Side-chain substitutions in a nanobody against a bacterial Fe-S oxidoreductase

The target is a bacterial Fe-S oxidoreductase, or possibly one domain of it. Its site combines a short strand with neighbouring helices and loops, and the binder is a 120-residue nanobody. All structures and binding outcomes here are computed rather than measured, so they may be mistaken.

Target sequence: MVLKEKREKLIKIYNQFEKDVFDFKKQAVCKIGCADCCKNMATIDITTLEGIIIYERIDSFSSSIKKEIKKRLNQNKFEKEHKKLVNCPFLKEDNTCLIYDVRPFSCRWLYSVKRCNEGPPTIHRQVFEHANKAIREIQQLDDNGYSGYLSFILYLLDKPDFRKTYLSGKFHPEKIVKFAMRHKLSINRPSTGSAVI

Starting nanobody: QVQLVESGGGVVQPGRSLRLSCAASGFTFSSREMGWYRQAPGKQRELVASINQDGSDINYADSVKGRFTISRDNSKNTMYLQMNSLKPEDTAVYYCATVDGYPGSRRYYWGQGTQVTVSS

A model of the two together, with the target as the first chain:
């Protein structure tokens, strides 16, 4: 499974989701520049597949921007280990997302038909079902990886040995248990087929 | 259907105390971590204190350590914040909060908030 092929399949999953929920999401009041989710999420989970795409996008920035992003990611990781409310590390001062073009599925599906500063997001129940299905499909596509909070996944991918082994297709997620347990990462491939937890 | 209702806010002089309450409904209170957050005008909402399901794991913001005490009574579905030695910088709307799972994320649920004003 070459990374290029996995990227193409990931985009198809994104596109199929958007088709499935079009009639619901067209009622949304969310627009680029609304940063409520970037400021109010306790966690935003990604797969290692989505993480590597984000990692490559970060690597394409200038040295000064890359340095600032790494600083924000390190601080975000530390603060989330301590259960604090902090902004997404990719949120810019103008309330736009630095990596909008490669944002993970968790940031693509979420919406509200009412402004969130007047209450919690209002989402059609049917979209939850479609979102769960899409997440399962992405995890099956990334079957040699993890799912977990974005700063923890990106921390792992910043490790050259982990990243090289993951990209080679030879990574065995069962073998890095301590970090995964401490940071509550999930193995994408069910080992017994009873991953209903 | 998560509902969080804060009460106990008011206007007090510096050095005085207030006790906030958060009445919870629409979920199994004893199974959820809870927290108090506050938001001053023009500032981001920030954590004040958090408490796990049985009260064995409690965290405070540095600015309130030693002055504020979070607690919960699972039999009454109520969380409390005892605020002692109040300072003008504690002036804010105080929000009760919990988190719940969304596909691919966990999202905060908030109450409507209760105003605390500390002024001479």
């Amino acid at each position: 499974m070459v990374l290029k092929e996995k990227r193409e399949k990931l985009i198809k999953i994104y596109n199929q989701f958007e088709k499935d929920v079009f009639d619901f999401k067209k009622q949304a009041v969310c627009k680029i520049g609304c940063a409520d989710c970037c400021k109010n999420m306790a966690t935003i989970d990604i797969t290692t597949l989505e993480g590597i795409i984000i990692y490559e996008r970060i690597d394409s920035f200038s040295s000064s921007i890359k340095k600032e992003i790494k600083k924000r990611l390190n601080q975000n990781k530390f603060e989330k280990e301590h259960k604090k409310l902090v902004n997404c590390p990719f949120l810019k001062e103008d309330n736009t997302c630095l990596i909008y073009d490669v944002r993970p599925f968790s940031c693509r599906w979420l919406y509200s038909v009412k402004r969130c500063n007047e209450g919690p997001p209002t989402i059609h129940r049917q979209v939850f079902e479609h979102a769960n299905k899409a997440i399962r499909e992405i995890q099956q596509l990334d079957d040699n990886g993890y799912s977990g909070y974005l700063s923890f996944i990106l921390y792992l991918l910043d490790k050259p040995d982990f990243r090289k082994t993951y990209l080679s297709g030879k990574f065995h997620p069962e073998k890095i248990v301590k970090f995964a347990m401490r940071h509550k990462l999930s193995i994408n491939r069910p080992s017994t087929g009873s991953a209903v937890i | 259907q998560v509902q969080l209702v804060e009460s106990g806010g008011g206007v007090v002089q510096p050095g005085r105390s207030l006790r906030l309450s958060c009445a919870a409904s629409g979920f199994t209170f004893s199974s959820r971590e809870m927290g108090w957050y506050r938001q001053a005008p023009g500032k981001q909402r920030e954590l004040v204190a958090s408490i796990n399901q049985d009260g064995s794991d409690i965290n405070y913001a540095d600015s309130v350590k030693g002055r504020f005490t979070i607690s919960r009574d699972n039999s009454k579905n109520t969380m409390y914040l005892q605020m002692n030695s109040l300072k003008p910088e504690d002036t804010a709307v105080y929000y009760c909060a919990t988190v719940d799972g969304y596909p691919g994320s966990r999202r905060y649920y908030w109450g409507q908030g209760t105003q605390v004003t500390v002024s001479s």

Numbering is sequential along each chain and follows no antibody scheme. The target's strand runs from Ala42 to Asp45, its helices supply Trp109 and Phe128, and its loops supply Met41, Leu85, Pro120 and Pro121. The nanobody meets these mainly through its third binding loop, CDR3. Each candidate is made from, and compared with, the best design so far, called the baseline.

The first candidate carries p.Tyr108Gln in CDR3, and the predicted effect is strongly negative. The tyrosine lies against target Met41, Ala42 and Leu85, whereas the glutamine variant cannot be placed reliably. A polar amide is probably a poor substitute for a broad ring on this nonpolar patch. The baseline stays.

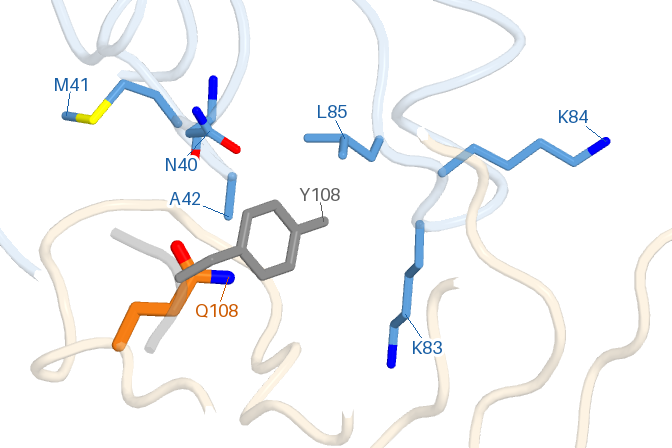
The p.Tyr108Gln variant is laid onto the baseline pose, with the old side chain gray, the new one orange, and target residues including Met41, Ala42 and Leu85 blue. Here and below, any dashes link polar atoms that lie close in one sampled model; a bond that most other predictions lack is treated as absent in the text.

With p.Arg107Lys, p.Tyr108Gln and p.Tyr109Lys together, the modelled interaction gets much weaker. In the baseline, binder Arg107 forms a salt bridge with target Asp36, and binder Tyr109 touches target Pro120. No dependable arrangement emerges for the variant, which is dropped. Glutamine at 108 is damaging alone, so the lysines cannot be judged.

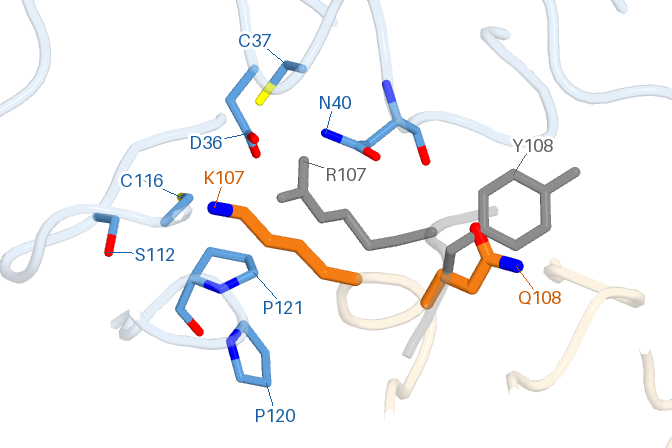
Substitutions p.Arg107Lys and p.Tyr108Gln are overlaid on the baseline pose near target Asp36, Asn40 and Pro121.

For p.Arg106Ser, the predicted effect is positive. The arginine rests against target Thr43 while its backbone hydrogen-bonds to target Ala42 and Thr43. Serine keeps those bonds and adds its own to the backbone and side chain of Thr43, suggesting that a short hydroxyl group suits the edge of this strand. This candidate becomes the baseline.

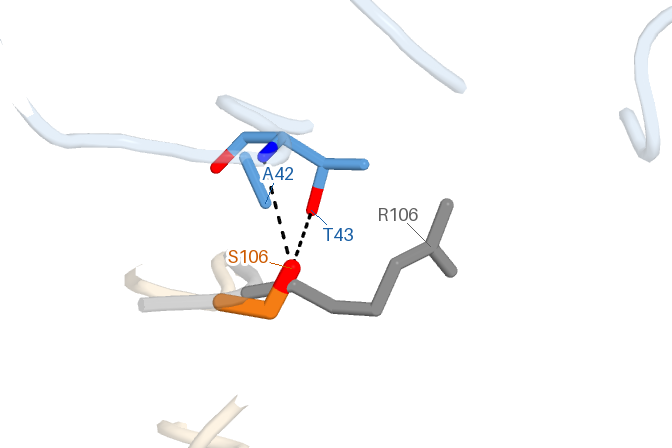
Substitution p.Arg106Ser is shown beside target Ala42 and Thr43.

Combining p.Gly104Tyr, p.Ser105Gln and p.Tyr108Ile makes the modelled interaction far weaker. Beforehand, the backbone of binder Gly104 bonds to target Asp45 and target Ser106, and binder Ser105 and Tyr108 both touch target Met41. The variant's placement is uncertain. Crowding at 104 is plausible, but no single substitution can be blamed, and none is kept.

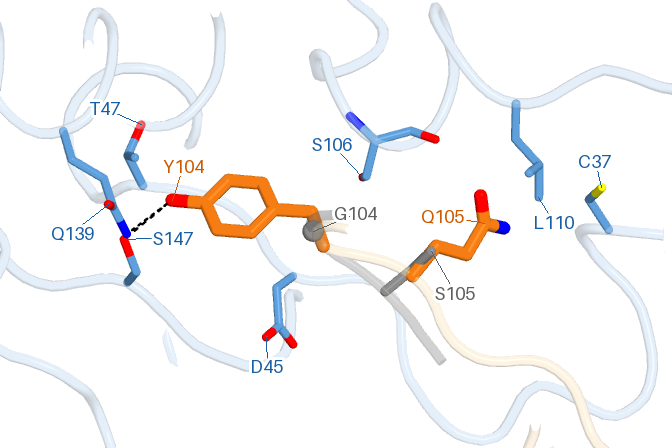
Substitutions p.Gly104Tyr and p.Ser105Gln appear with target Asp45, Ser106 and Leu110.

The next candidate has p.Ser106Asn, p.Arg107Phe and p.Tyr109Phe, with a large negative predicted effect. It removes the hydroxyl that bonds to target Thr43 and the charge that pairs with target Asp36, while retaining a ring at 109. Either loss could matter, but there is no trustworthy model of the new contacts. The baseline is unchanged.

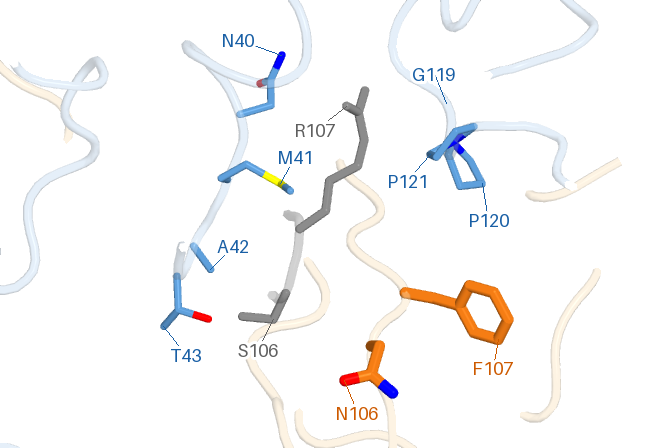
Substitutions p.Arg107Phe and p.Ser106Asn are laid onto the baseline pose near target Asn40, Thr43 and Pro121.

When p.Arg32His in CDR1 joins p.Asp100Phe and p.Arg107Gly in CDR3, the modelled interaction gets weaker. Position 32 has no lasting target contact in either form, and the new Phe100 reaches target Pro120. Glycine at 107 only grazes the target, giving up arginine's salt bridge and its packing against target Asn40 and Pro121. That loss may outweigh the added contact, and the set is discarded.

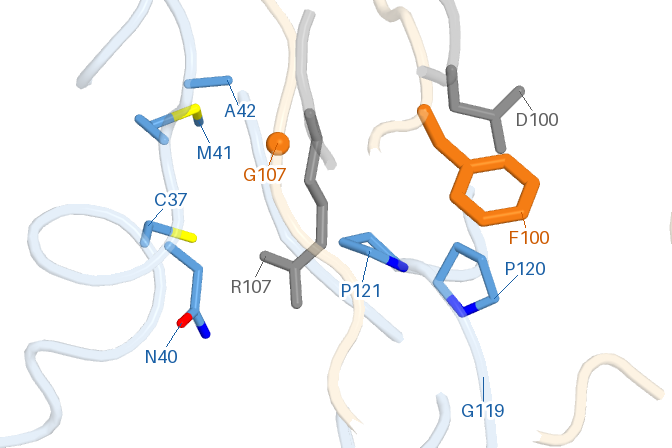
Substitutions p.Arg107Gly and p.Asp100Phe are shown with target Asn40, Pro120 and Pro121.

On its own, p.Ser106Ile has a strongly negative predicted effect. Isoleucine cannot make serine's side-chain hydrogen bonds to target Thr43, and the variant finds no convincing position. Size alone is an unlikely cause, since the larger arginine fits; branching close to the backbone may disturb pairing with the strand. Serine stays.

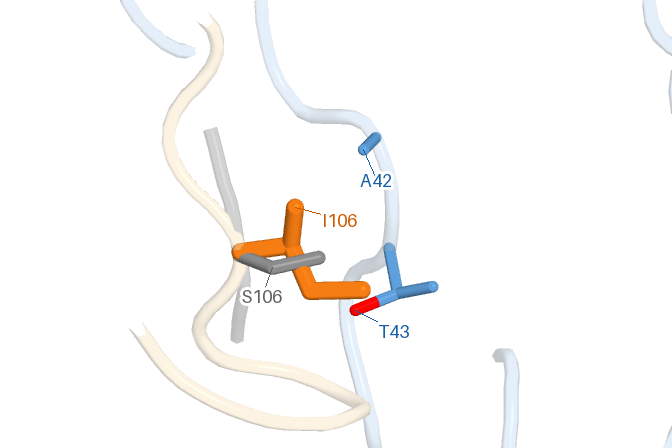
The p.Ser106Ile variant is overlaid on the baseline pose beside target Ala42 and Thr43.

With p.Asp100Phe, p.Gly101Phe and p.Ser105Ile, the modelled interaction gets stronger. Phe100 lies against target Pro120, where aspartate makes no persistent contact, and aromatic rings often pack well with proline. Position 101 has no steady partner before or after. Position 105 trades target Met41 for Ile44 and Leu110, and binder Tyr102 gains a hydrogen bond to the backbone of target Pro121. Added nonpolar packing may help, though this comparison cannot divide the credit. All three substitutions enter the baseline.

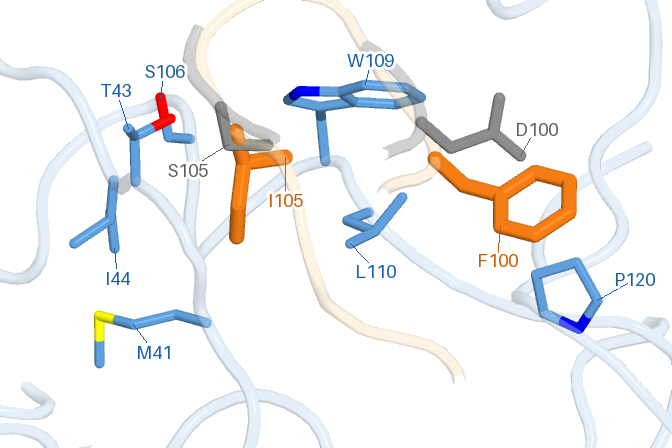
Substitutions p.Ser105Ile and p.Asp100Phe appear with target Ile44, Leu110 and Pro120.

Substitution p.Tyr102Ile gives a negative predicted effect. Tyrosine spans target Trp109, Leu110, Pro121, Ile123 and Phe128. Isoleucine loses Pro121 and Ile123, along with the hydrogen bond, so this pocket seems to reward reach and a polar tip as well as hydrophobicity. Tyrosine is retained.

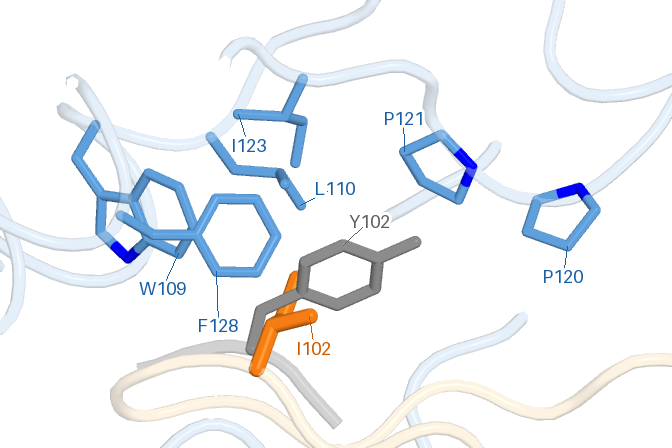
Substitution p.Tyr102Ile is shown among target Trp109, Leu110, Pro121, Ile123 and Phe128.

After p.Ser106Tyr, the modelled interaction is weaker. Tyrosine preserves the backbone pairing with target Ala42 and Thr43, but its side chain merely leans on Thr43, much as arginine does. This supports the inference that serine's value lies in a hydroxyl held close to the backbone. The baseline keeps serine.

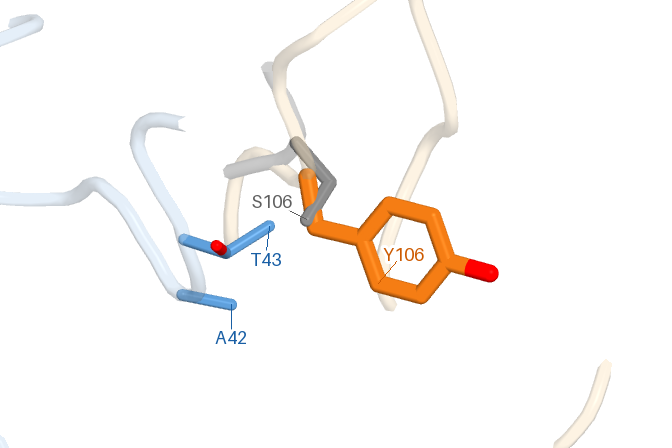
Substitution p.Ser106Tyr is drawn next to target Ala42 and Thr43.

Another candidate combines p.Phe101Tyr, p.Pro103Asn and p.Tyr109Lys, and its predicted effect is sharply negative. In the baseline, binder Pro103 nestles against target Trp109, Phe128, Ala131 and Asn132, and binder Tyr109 covers target Gly119 and Pro120. The variant has no reliable placement and is set aside. Losing proline's rigidity and packing could explain this, but so could the lysine, which also appears in an earlier poorly ranked combination.

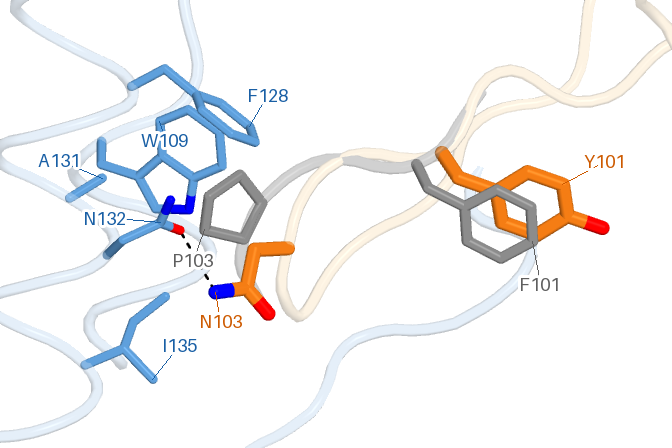
Substitutions p.Pro103Asn and p.Phe101Tyr are shown with target Trp109, Phe128, Ala131 and Asn132.

Substitution p.Ile105Ser makes the modelled interaction stronger. Serine still touches target Ile44 but gives up Leu110. Meanwhile binder Arg107 leaves target Asp36 and Pro121 and hydrogen-bonds to the backbones of target Cys37 and Thr43, so the smaller residue may let its neighbour settle differently. This becomes the baseline. With serine restored, the gain from the earlier triple substitution appears to belong to Phe100, Phe101 or both.

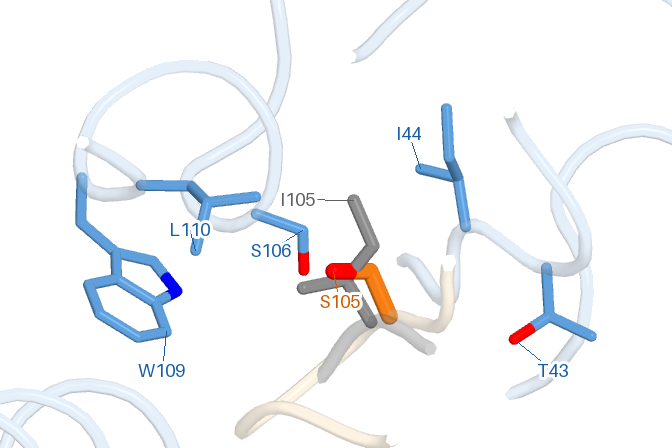
Substitution p.Ile105Ser appears with target Thr43, Ile44 and Leu110.

At the same position, p.Ser105Gly has a negative predicted effect. Glycine loses the contact with target Ile44 and only brushes nearby residues. Binder Tyr102 and Arg107 lose their bonds to target Pro121 and Cys37, respectively, and new hydrogen bonds from the nanobody framework apparently do not compensate. A small side chain may steady the loop better than none. Serine remains.

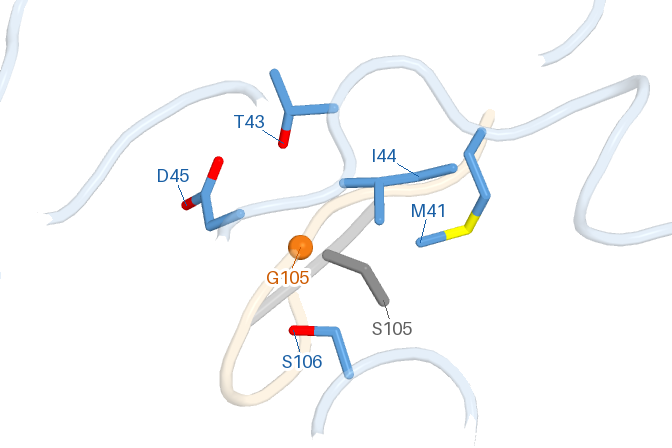
Substitution p.Ser105Gly is shown near target Met41, Thr43, Ile44 and Asp45.

With p.Tyr108Ile alone, the modelled interaction gets weaker. Isoleucine keeps the backbone bond to target Asn40 and the packing against Ala42 and Leu85, but misses Met41. Binder Arg45 also loses contact with target Leu85. A smaller nonpolar group seems to do part of the ring's job, and tyrosine stays.

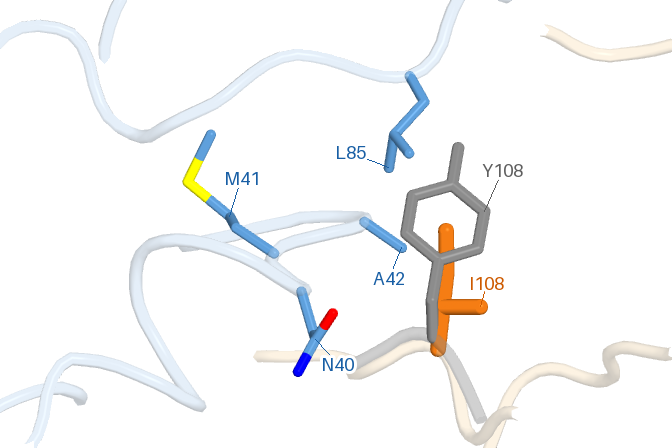
Substitution p.Tyr108Ile is drawn with target Asn40, Met41, Ala42 and Leu85.

For p.Gly104Glu, the predicted effect is strongly negative. The backbone bonds to target Asp45 and target Ser106 survive, and glutamate reaches target Ile135, but its negative charge sits beside that of Asp45. Binder Pro103 also loses its bond to target Trp109 and its contact with Ala131. Repulsion and crowding probably both contribute, and glycine is kept.

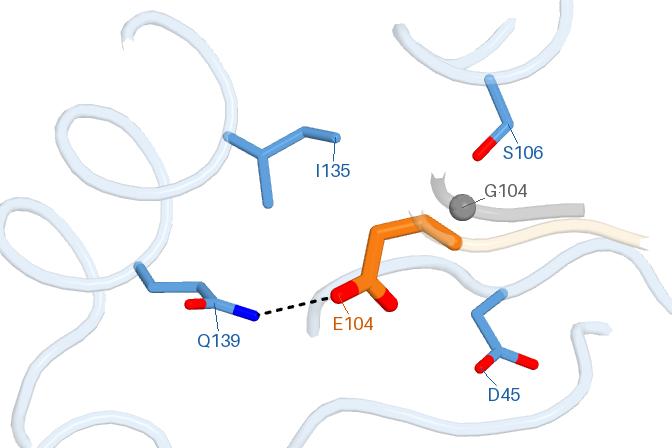
Substitution p.Gly104Glu appears with target Asp45, Ser106, Ile135 and Gln139.

The best design in the series carries p.Asp100Phe, p.Gly101Phe and p.Arg106Ser. Its modelled interaction is far stronger than that of the starting nanobody, and its interface is predicted with moderate confidence.

Final nanobody: QVQLVESGGGVVQPGRSLRLSCAASGFTFSSREMGWYRQAPGKQRELVASINQDGSDINYADSVKGRFTISRDNSKNTMYLQMNSLKPEDTAVYYCATVFFYPGSSRYYWGQGTQVTVSS

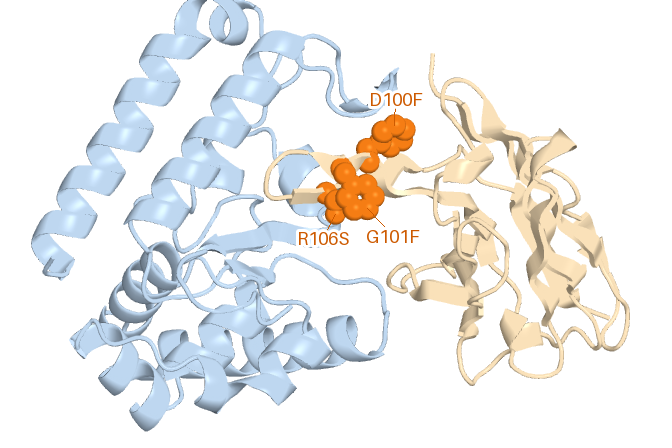
The whole final complex shows the target in pale blue and the binder in pale orange, with side chains that differ from the start as orange spheres.

Against this target, the predictions favor a CDR3 that pairs its backbone with the strand and covers the nonpolar patches around it. On the binder, that means tyrosines at 102 and 108, where isoleucine covers less, glycine at 104, and serines at 105 and 106. The phenylalanines at 100 and 101 are favored as a pair, although only Phe100 makes a steady contact. Pro103, Arg107 and Tyr109 also carry the modelled interface, but they are varied only in combinations, so their individual requirements are less certain.

The predictions disfavor an acidic side chain beside target Asp45, glutamine at binder position 108, and either isoleucine or glycine at 105. At binder position 106 they disfavor bulky side chains, especially isoleucine, and prefer a small hydroxyl that can bond to target Thr43.